Scientist: What surface does this antibody Fv cover on its target, a bacterial Rieske domain-containing protein?

The target sequence is: MPNAAFMFVKLASQSELPAEGEAKEFALGDKVICVANVNGVISAIDNVCLHRGGPLGQGTIEGDKLVCPWHGWQWDPKTGQAAHNPAAKLAIYPLKIENGEVMIEV

The starting Fv is: VH: QVQLVQSGAEVKKPGASVKVSCKASGYTFTSYAMHWVRQAPGQGLEWMGRILPRNGNTKYAPRLQDRVTMTRDTSTSTVYMELSSLRSEDTAVYYCARSKDSSLLYWGQGTTVTVSS VL: DVVMTQSPLSLPVTLGQPASISCKSSQSLGPDDGYAPLNWFQQRPGQSPRRLIYWVSILDSGVPDRFSGSGSGTDFTLKISRVEAEDVGVYYCMQYWLDMFTFGQGTRLEIK

Computed backbone of the complex, before any changes:
């Protein structure tokens, strides 16, 4: 059996995932995780926009970028990088779907 | 090659409604918000609202939210803006504009709506 | 609501001379690192608006490098280093806040 350092934890049921072109917030303990669906690719990143703390999971998808609803900073949900400030990067979380459950590695 | 082509000029009486169309081509219609901006004669630009074509969700300027409705038809890549209870102050050129960079990059040619008795 | 205030509203300029247009927001548009959702548009007579600058200072493709943008917080500036006849028109700043856009009143640039 792999040790606990390599185990995924449940974030949500697969039926709760955002539709294509949408993002959602998910609680995980003290964290809030943003899950985005871009062209069928599901990504998990930190929910707190580094600009002023805007809630990314309440944002929209524009092209392949996640748009913070406050001041419109754009983030690549696959890499966590800001589109217009390459020094700004959010944490990303490996994600898999197992037995109808969305699992992430934190 | 992104093109936004709007319907033709309209003349309306006060109290009527107008529905302006904006047909998009040259990009994936459902991937970008479509906004509407109007400009009264000799006046500045006024943002009216936007629609997300993928799901039809809208956000309207507070001044207009009781009178404006935006819809889309994904099968024809067309967005519609309807303004009801028209007044002479609604005389303007109405533009559709597509989002990019949390901004408005591509603009339609404009549609003149004249409201007169 | 964020209010965008441009000055001057009318700007007569001699050909070849610099022009400067101010745009001030009623609240900060972001940190003072130059990354804000502040845009500049040009509208030539009889035409649709054309975006010149986005994110304070990034010029759109095809925009001449005599145009530049700067600023942070609440104070933003569009500069034209040497005004040409084709620059006649109205210039608008625009910002993004809470999934909405707000324009400044416009600055009419004319050749005197």
């Amino acid at each position: 059996m792999p040790n606990a350092a390599f185990m995924f934890v449940k974030l949500a049921s697969q039926s709760e995932l955002p539709a294509e072109g949408e993002a959602k917030e998910f609680a995980l303990g003290d964290k809030v995780i943003c899950v985005a669906n871009v062209n069928g690719v599901i990504s998990a990143i930190d929910n707190v926009c580094l600009h002023r703390g805007g809630p990314l999971g309440q944002g929209t998808i524009e092209g392949d970028k996640l748009v913070c609803p406050w001041h419109g900073w754009q983030w690549d949900p696959k890499t966590g990088q800001a589109a217009h400030n390459p020094a700004a990067k959010l944490a990303i979380y490996p994600l898999k779907i197992e037995n109808g459950e969305v699992m992430i590695e934190v | 090659q992104v093109q936004l082509v709007q319907s033709g000029a309209e003349v309306k009486k006060p109290g009527a409604s107008v529905k302006v169309s904006c047909k998009a081509s040259g990009y994936t219609f459902t991937s970008y918000a479509m906004h509407w901006v109007r400009q009264a004669p000799g006046q500045g630009l006024e943002w009216m609202g936007r629609i997300l074509p993928r799901n039809g969700n809208t956000k309207y300027a507070p001044r207009l939210q009781d009178r404006v409705t935006m819809t889309r038809d994904t099968s024809t890549s067309t967005v519609y803006m309807e303004l009801s209870s028209l007044r002479s102050e609604d005389t303007a050129v109405y533009y559709c504009a597509r989002s990019k960079d949390s901004s408005l990059l591509y603009w339609g040619q404009g549609t003149t709506v004249t409201v007169s008795s | 609501d964020v209010v965008m205030t441009q000055s001057p509203l009318s700007l007569p300029v001699t050909l070849g001379q610099p022009a400067s247009i101010s745009c001030k927001s009623s609240q900060s548009l972001g940190p003072d690192d130059g990354y804000a959702p502040l845009n500049w548009f040009q509208q030539r007579p009889g035409q649709s608006p054309r975006r010149l600058i986005y994110w304070v200072s990034i010029l759109d493709s095809g925009v001449p490098d005599r145009f530049s943008g700067s600023g942070s917080g609440t104070d933003f500036t569009l500069k034209i280093s040497r005004v040409e006849a084709e620059d006649v028109g109205v210039y608008y700043c625009m910002q993004y806040w809470l999934d909405m856009f707000t324009f400044g009143q416009g600055t009419r640039l004319e050749i005197k």

Colleague: It covers a patch of strands and loops, including Glu62 and the stretch from Pro69 to Gln74. The structures and binding effects may be plausible, but all are computed rather than measured. H: and L: mark the antibody's heavy and light chains, and unprefixed residues are the target's. Numbering is sequential along each chain, and the parent is the best design so far.

Scientist: Is H:Ser99Leu good or bad for binding?

Colleague: Very bad, by prediction. The serine, in heavy CDR3, hydrogen-bonds to Glu62. Leucine's side chain cannot do that, though its placement is too uncertain to describe contacts.

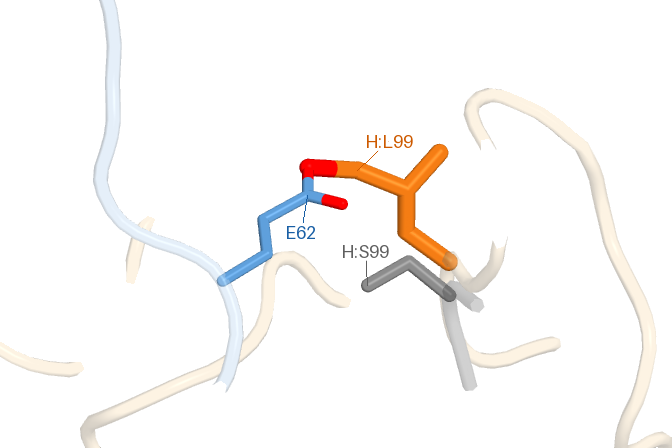
H:Ser99Leu beside Glu62, with the old side chain gray, the new one orange and target residues blue. Throughout, dashed lines are the polar contacts of just the one model drawn; the text goes by what most predictions agree on, which may be fewer bonds.

Scientist: Does H:Ser99Lys gain or lose affinity?

Colleague: It is predicted to lose a great deal. Lysine might seem a natural partner for Glu62, but it cannot be placed reliably. I infer that size matters more here than opposite charge.

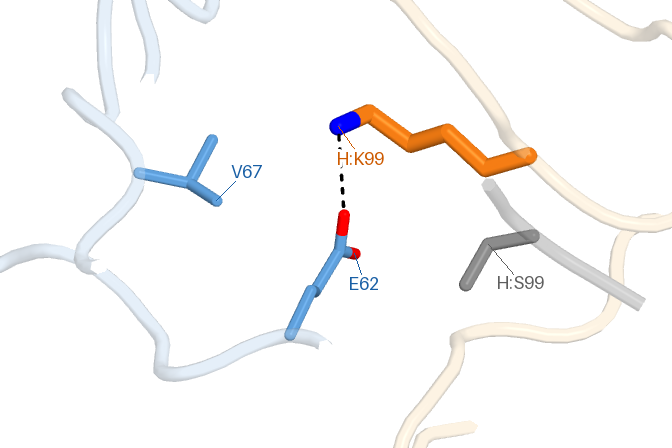
H:Ser99Lys with Glu62 and Val67.

Scientist: Which binds more strongly, L:Tyr96Trp or the parent?

Colleague: They look equivalent in the predictions, so the parent stays. This light CDR3 tyrosine rests against Trp70, His71 and Gly72. Tryptophan also reaches Val67, Cys68 and Pro69, but the backbone hydrogen bond between L:Asp99 and Pro69 disappears, perhaps cancelling any benefit.

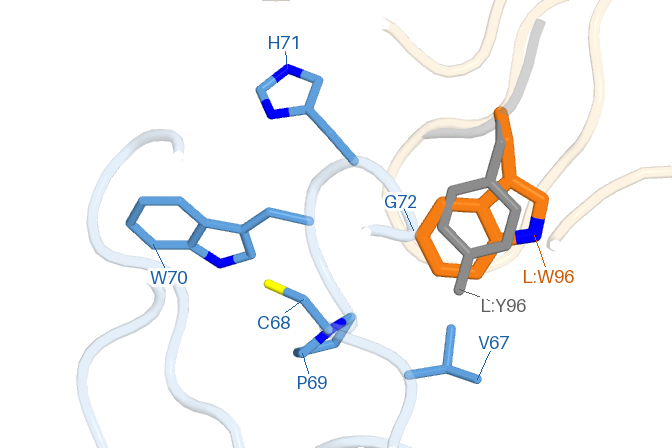
L:Tyr96Trp with the stretch from Val67 to Gly72.

Scientist: Is L:Tyr96Phe/L:Asp99Asn good or bad?

Colleague: Good for predicted binding, and it becomes the parent. Phenylalanine keeps the tyrosine's contacts, while asparagine retains the backbone bond to Pro69 and also packs against it. Elsewhere, the H:Lys100 backbone gains a hydrogen bond to Glu62, and L:Trp55 loses one to His84. Shedding a hydroxyl and a charge may suit this ring-rich surface, but neither change can be credited alone.

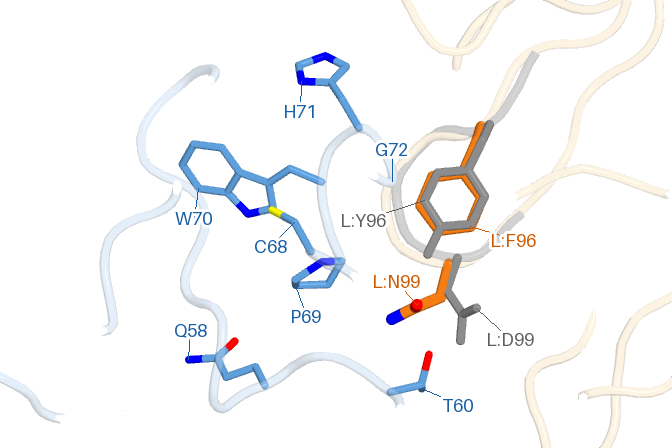
L:Tyr96Phe/L:Asp99Asn with Pro69, Trp70, His71 and Gly72.

Scientist: Does L:Tyr35Phe gain or lose affinity against that parent?

Colleague: Neither, as modelled, so it is not kept. Both residues, in light CDR1, touch Trp73, His84 and Asn85 and make a backbone hydrogen bond to Trp73. The hydroxyl seems dispensable in this setting.

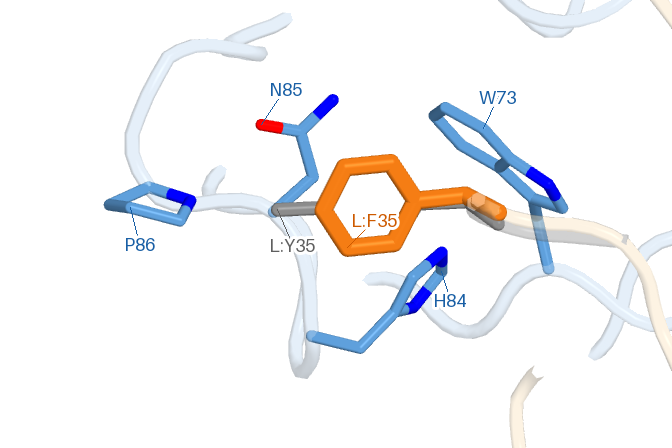
L:Tyr35Phe with Trp73, His84, Asn85 and Pro86.

Scientist: How does L:Gly30Glu/L:Trp97Ile rank against the parent?

Colleague: The parent is predicted to bind more strongly. Glutamate, like glycine, only grazes His51, Arg52 and His71. Isoleucine keeps the tryptophan's contact with His71 but gives up Trp70, and the H:Lys100 bond to Glu62 goes too. Lost aromatic packing is a plausible cause, though the changes are not separated.

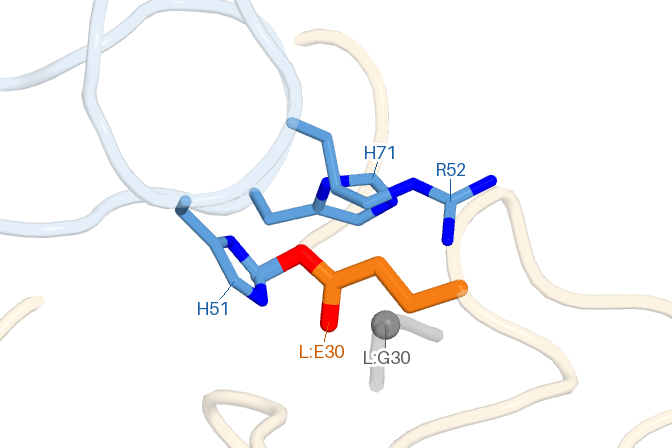
L:Gly30Glu with His51, Arg52 and His71.

Scientist: Is H:Asp101Ser good or bad for binding?

Colleague: Bad, in the prediction. The aspartate's backbone bonds to Glu62, whereas serine merely brushes Gln74. H:Lys100 and H:Ser102 also lose their backbone bonds to Glu62, suggesting that aspartate holds this loop in shape.

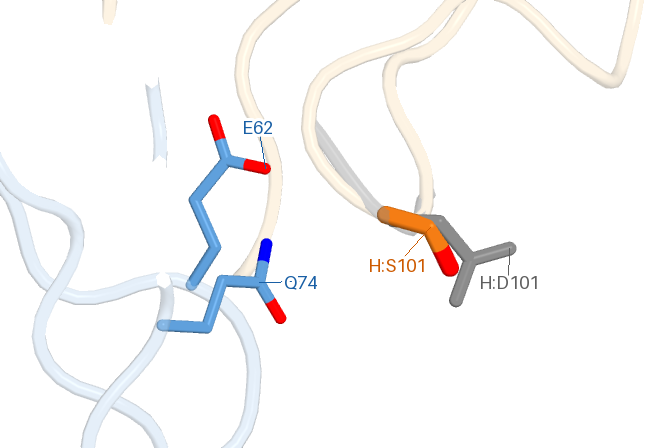
H:Asp101Ser with Glu62 and Gln74.

Scientist: Does affinity rise or fall with H:Ser99His?

Colleague: It is expected to fall. Histidine lies against Glu62 instead of hydrogen-bonding to it. The H:Ala33 backbone gains a bond to that glutamate, but those from H:Lys100, H:Asp101 and H:Ser102 vanish. The larger side chain probably disrupts the loop's grip.

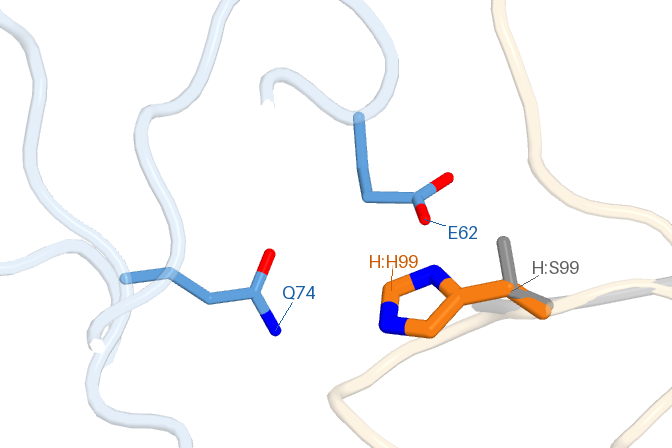
H:Ser99His with Glu62 and Gln74.

Scientist: Which is stronger, L:Pro37Val or the parent?

Colleague: The variant is predicted to be stronger and becomes the parent. This light CDR1 position shifts its contact from His71 to Gly72. L:Pro31 now reaches Trp73, L:Trp55 trades Gly72 for Ala83, and H:Arg54 bonds to the Glu20 backbone. L:Tyr35 loses its backbone bond to Trp73 and its contact with Asn85. Removing proline's constraint may let the loop settle more comfortably.

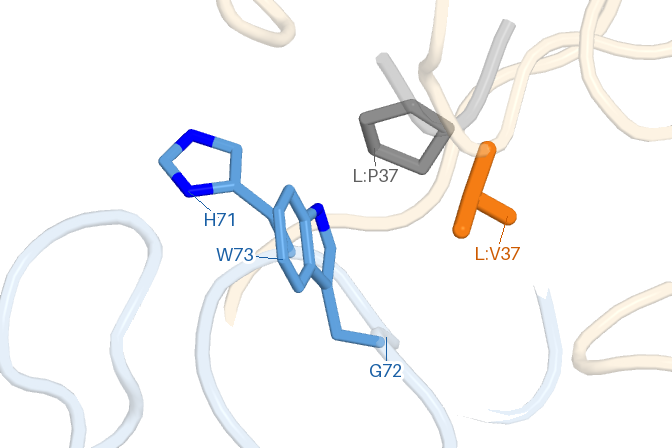
L:Pro37Val with His71, Gly72 and Trp73.

Scientist: Good or bad for binding: L:Leu29Asn?

Colleague: Neither, as computed, and the parent stays. Leucine hardly meets His51 or His71, while asparagine makes a backbone hydrogen bond to His51. L:Tyr35 regains Asn85, and L:Val37 replaces L:Pro31 against Trp73. An added bond need not bring a net gain.

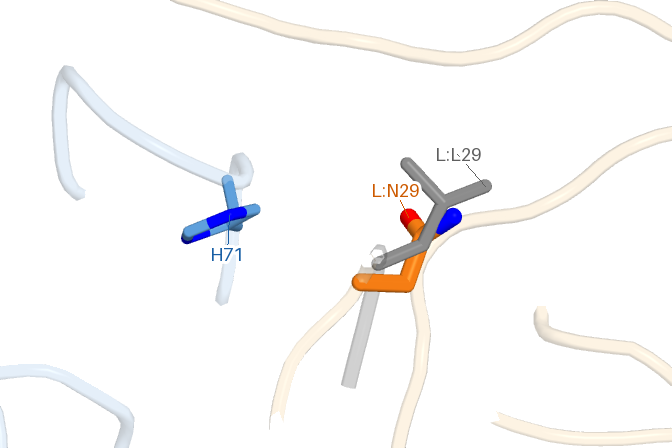
L:Leu29Asn with His71.

Scientist: Does H:Ser31Tyr/L:Tyr35Met gain or lose affinity?

Colleague: It loses predicted affinity. The new heavy CDR1 tyrosine keeps the serine's backbone bond to Gly63 and adds packing and a hydrogen bond with Asn39. Methionine still touches Trp73 and His84 and adds a backbone bond to Trp73. These contacts do not explain the loss.

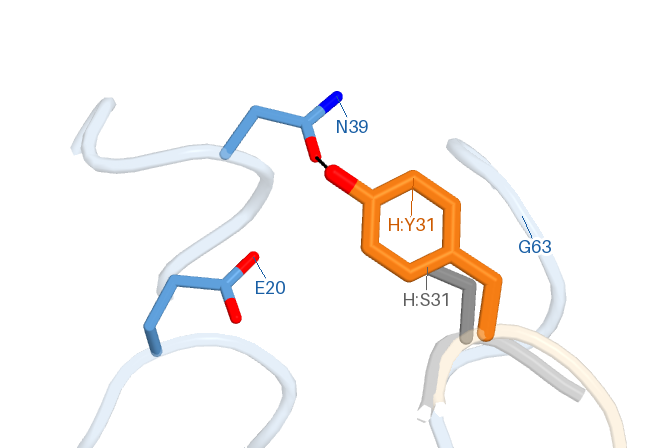
H:Ser31Tyr with Glu20, Asn39 and Gly63.

Scientist: How does L:Tyr35Phe rank against the present parent?

Colleague: The variant is modelled as stronger and is carried forward. Either ring lies against Trp73 and His84, so the contacts offer no explanation. Since the same change is neutral before L:Pro37Val, I infer that the valine creates a setting that favors the less polar ring.

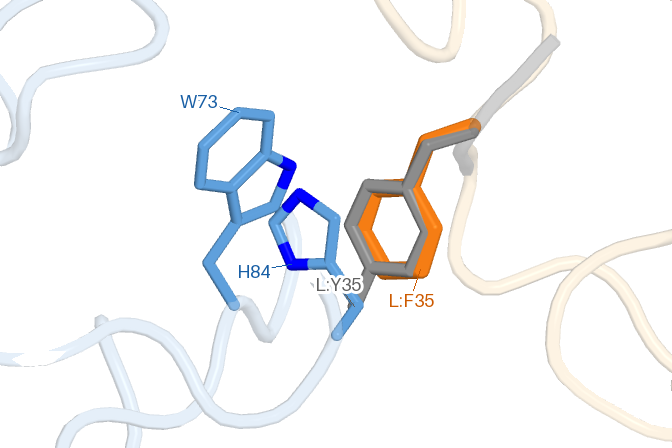
L:Tyr35Phe with Trp73 and His84.

Scientist: Is L:Leu98Glu good or bad?

Colleague: Bad for computed binding. The backbone bonds to Pro69 and Trp70 survive, but leucine's packing against Trp70 is lost. A carboxylate is probably a poor substitute for a hydrophobic side chain beside that indole.

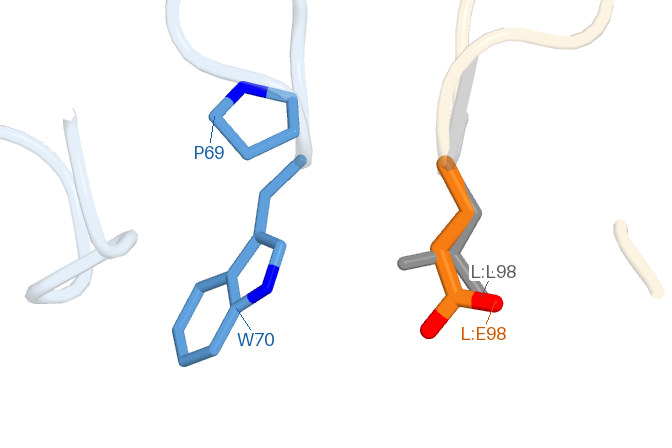
L:Leu98Glu with Pro69 and Trp70.

Scientist: Does H:Ser99Lys/H:Asp101Ser gain or lose affinity?

Colleague: The predicted loss is large. Both original residues bond to Glu62, and neither replacement can be positioned with confidence. Each change is also unfavorable alone in an earlier parent, and pairing them brings no rescue.

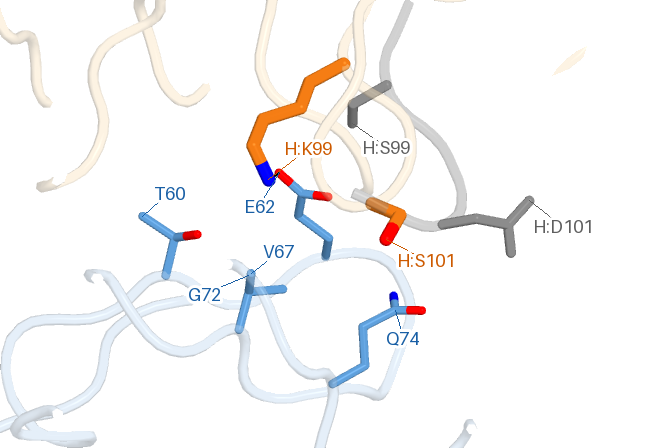
H:Ser99Lys/H:Asp101Ser with Thr60, Glu62, Val67, Gly72 and Gln74.

Scientist: Which binds more strongly, L:Phe35Arg/L:Trp97Tyr or the parent?

Colleague: The parent, by prediction. Arginine keeps phenylalanine's contact with His84 but trades Trp73 for Asn85. Tyrosine keeps His71 but loses Trp70. Giving up packing against both target tryptophans may explain the loss, though neither change is isolated.

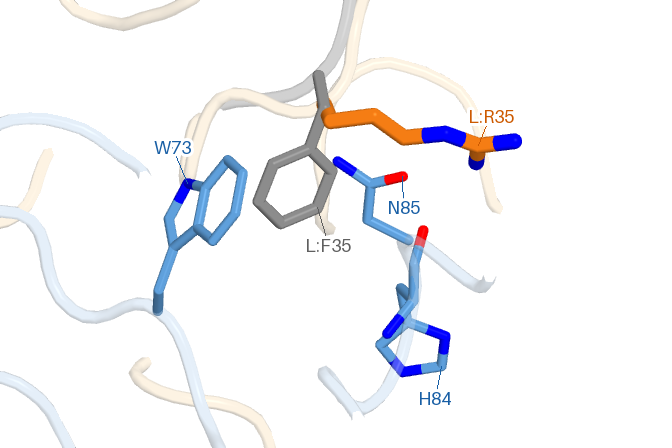
L:Phe35Arg with Trp73, His84 and Asn85.

Scientist: Is H:Leu52Trp/L:Gly30Leu good or bad?

Colleague: Very bad for predicted binding, so the parent stays. In heavy CDR2, leucine touches Thr60, whereas tryptophan meets Ile61. The light-chain leucine adds a backbone bond to His51, which glycine only skims, while L:Pro31 loses Trp73. Added bulk or lost glycine flexibility could be responsible, but the two effects cannot be told apart.

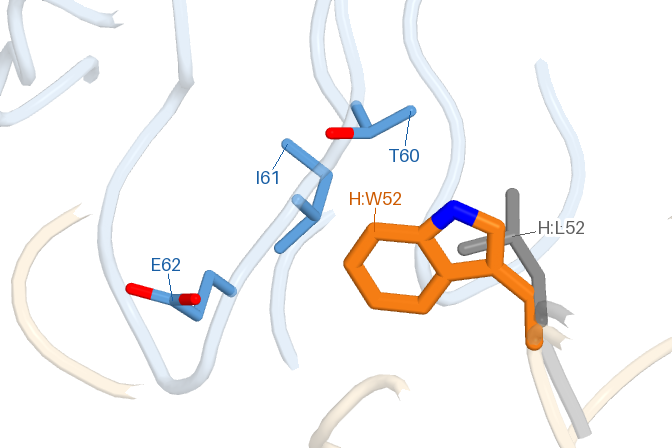
H:Leu52Trp with Thr60, Ile61 and Glu62.

Scientist: Does H:Asn55Phe/L:Ser28Thr gain or lose affinity?

Colleague: It is expected to lose affinity. Phenylalanine replaces asparagine's hydrogen bond to Glu22 with packing against Ala19 and Glu22. Threonine loses serine's bond to Arg52 and only brushes Arg52 and His71. Either missing bond could matter.

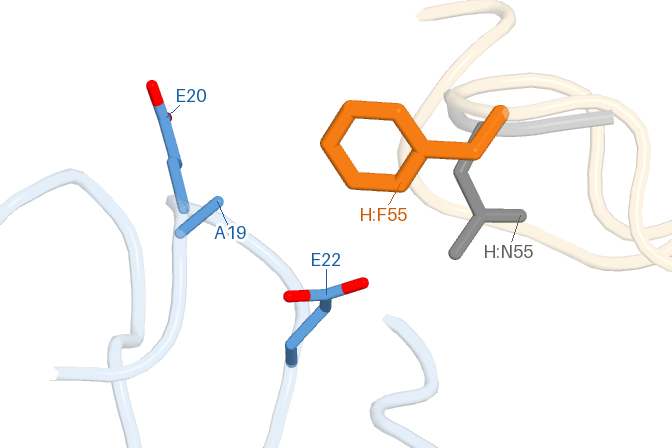
H:Asn55Phe with Ala19, Glu20 and Glu22.

Scientist: Which design is best overall?

Colleague: L:Tyr35Phe/L:Pro37Val/L:Tyr96Phe/L:Asp99Asn, which is predicted to bind far better than the start, with a confidently modelled interface.

Its sequence is: VH: QVQLVQSGAEVKKPGASVKVSCKASGYTFTSYAMHWVRQAPGQGLEWMGRILPRNGNTKYAPRLQDRVTMTRDTSTSTVYMELSSLRSEDTAVYYCARSKDSSLLYWGQGTTVTVSS VL: DVVMTQSPLSLPVTLGQPASISCKSSQSLGPDDGFAVLNWFQQRPGQSPRRLIYWVSILDSGVPDRFSGSGSGTDFTLKISRVEAEDVGVYYCMQFWLNMFTFGQGTRLEIK

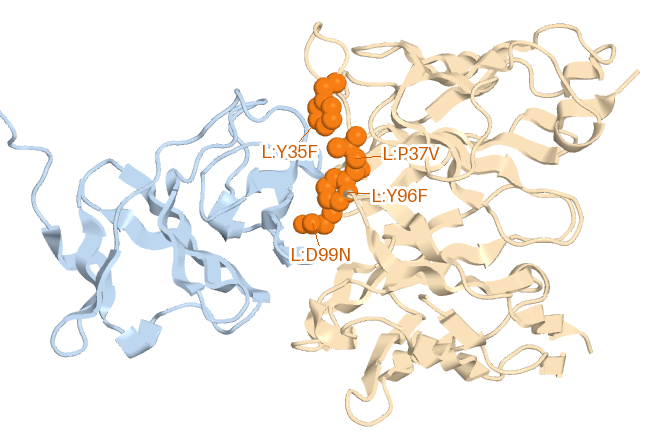
The final complex, with the target pale blue, the binder pale orange and the side chains that differ from the start as orange spheres.

Scientist: What does this target want from a binder?

Colleague: The predictions favor a heavy CDR3 that surrounds Glu62 with hydrogen bonds, from the small hydroxyl side chain of H:Ser99 and the backbone of H:Lys100 through H:Ser102, with H:Asp101 retained. On the light chain they favor aromatic or hydrophobic packing: L:Phe96, L:Trp97 and L:Leu98 around Trp70 and His71, with neutral L:Asn99 at Pro69, plus L:Val37 at Gly72 and, given that valine, L:Phe35 against Trp73 and His84.

They argue against larger residues at H:Ser99, even positively charged ones, and against glutamate at L:Leu98. Less certainly, because the evidence comes from paired changes, they favor keeping L:Trp97, H:Leu52, L:Gly30 and the hydrogen-bonding side chains of H:Asn55 and L:Ser28.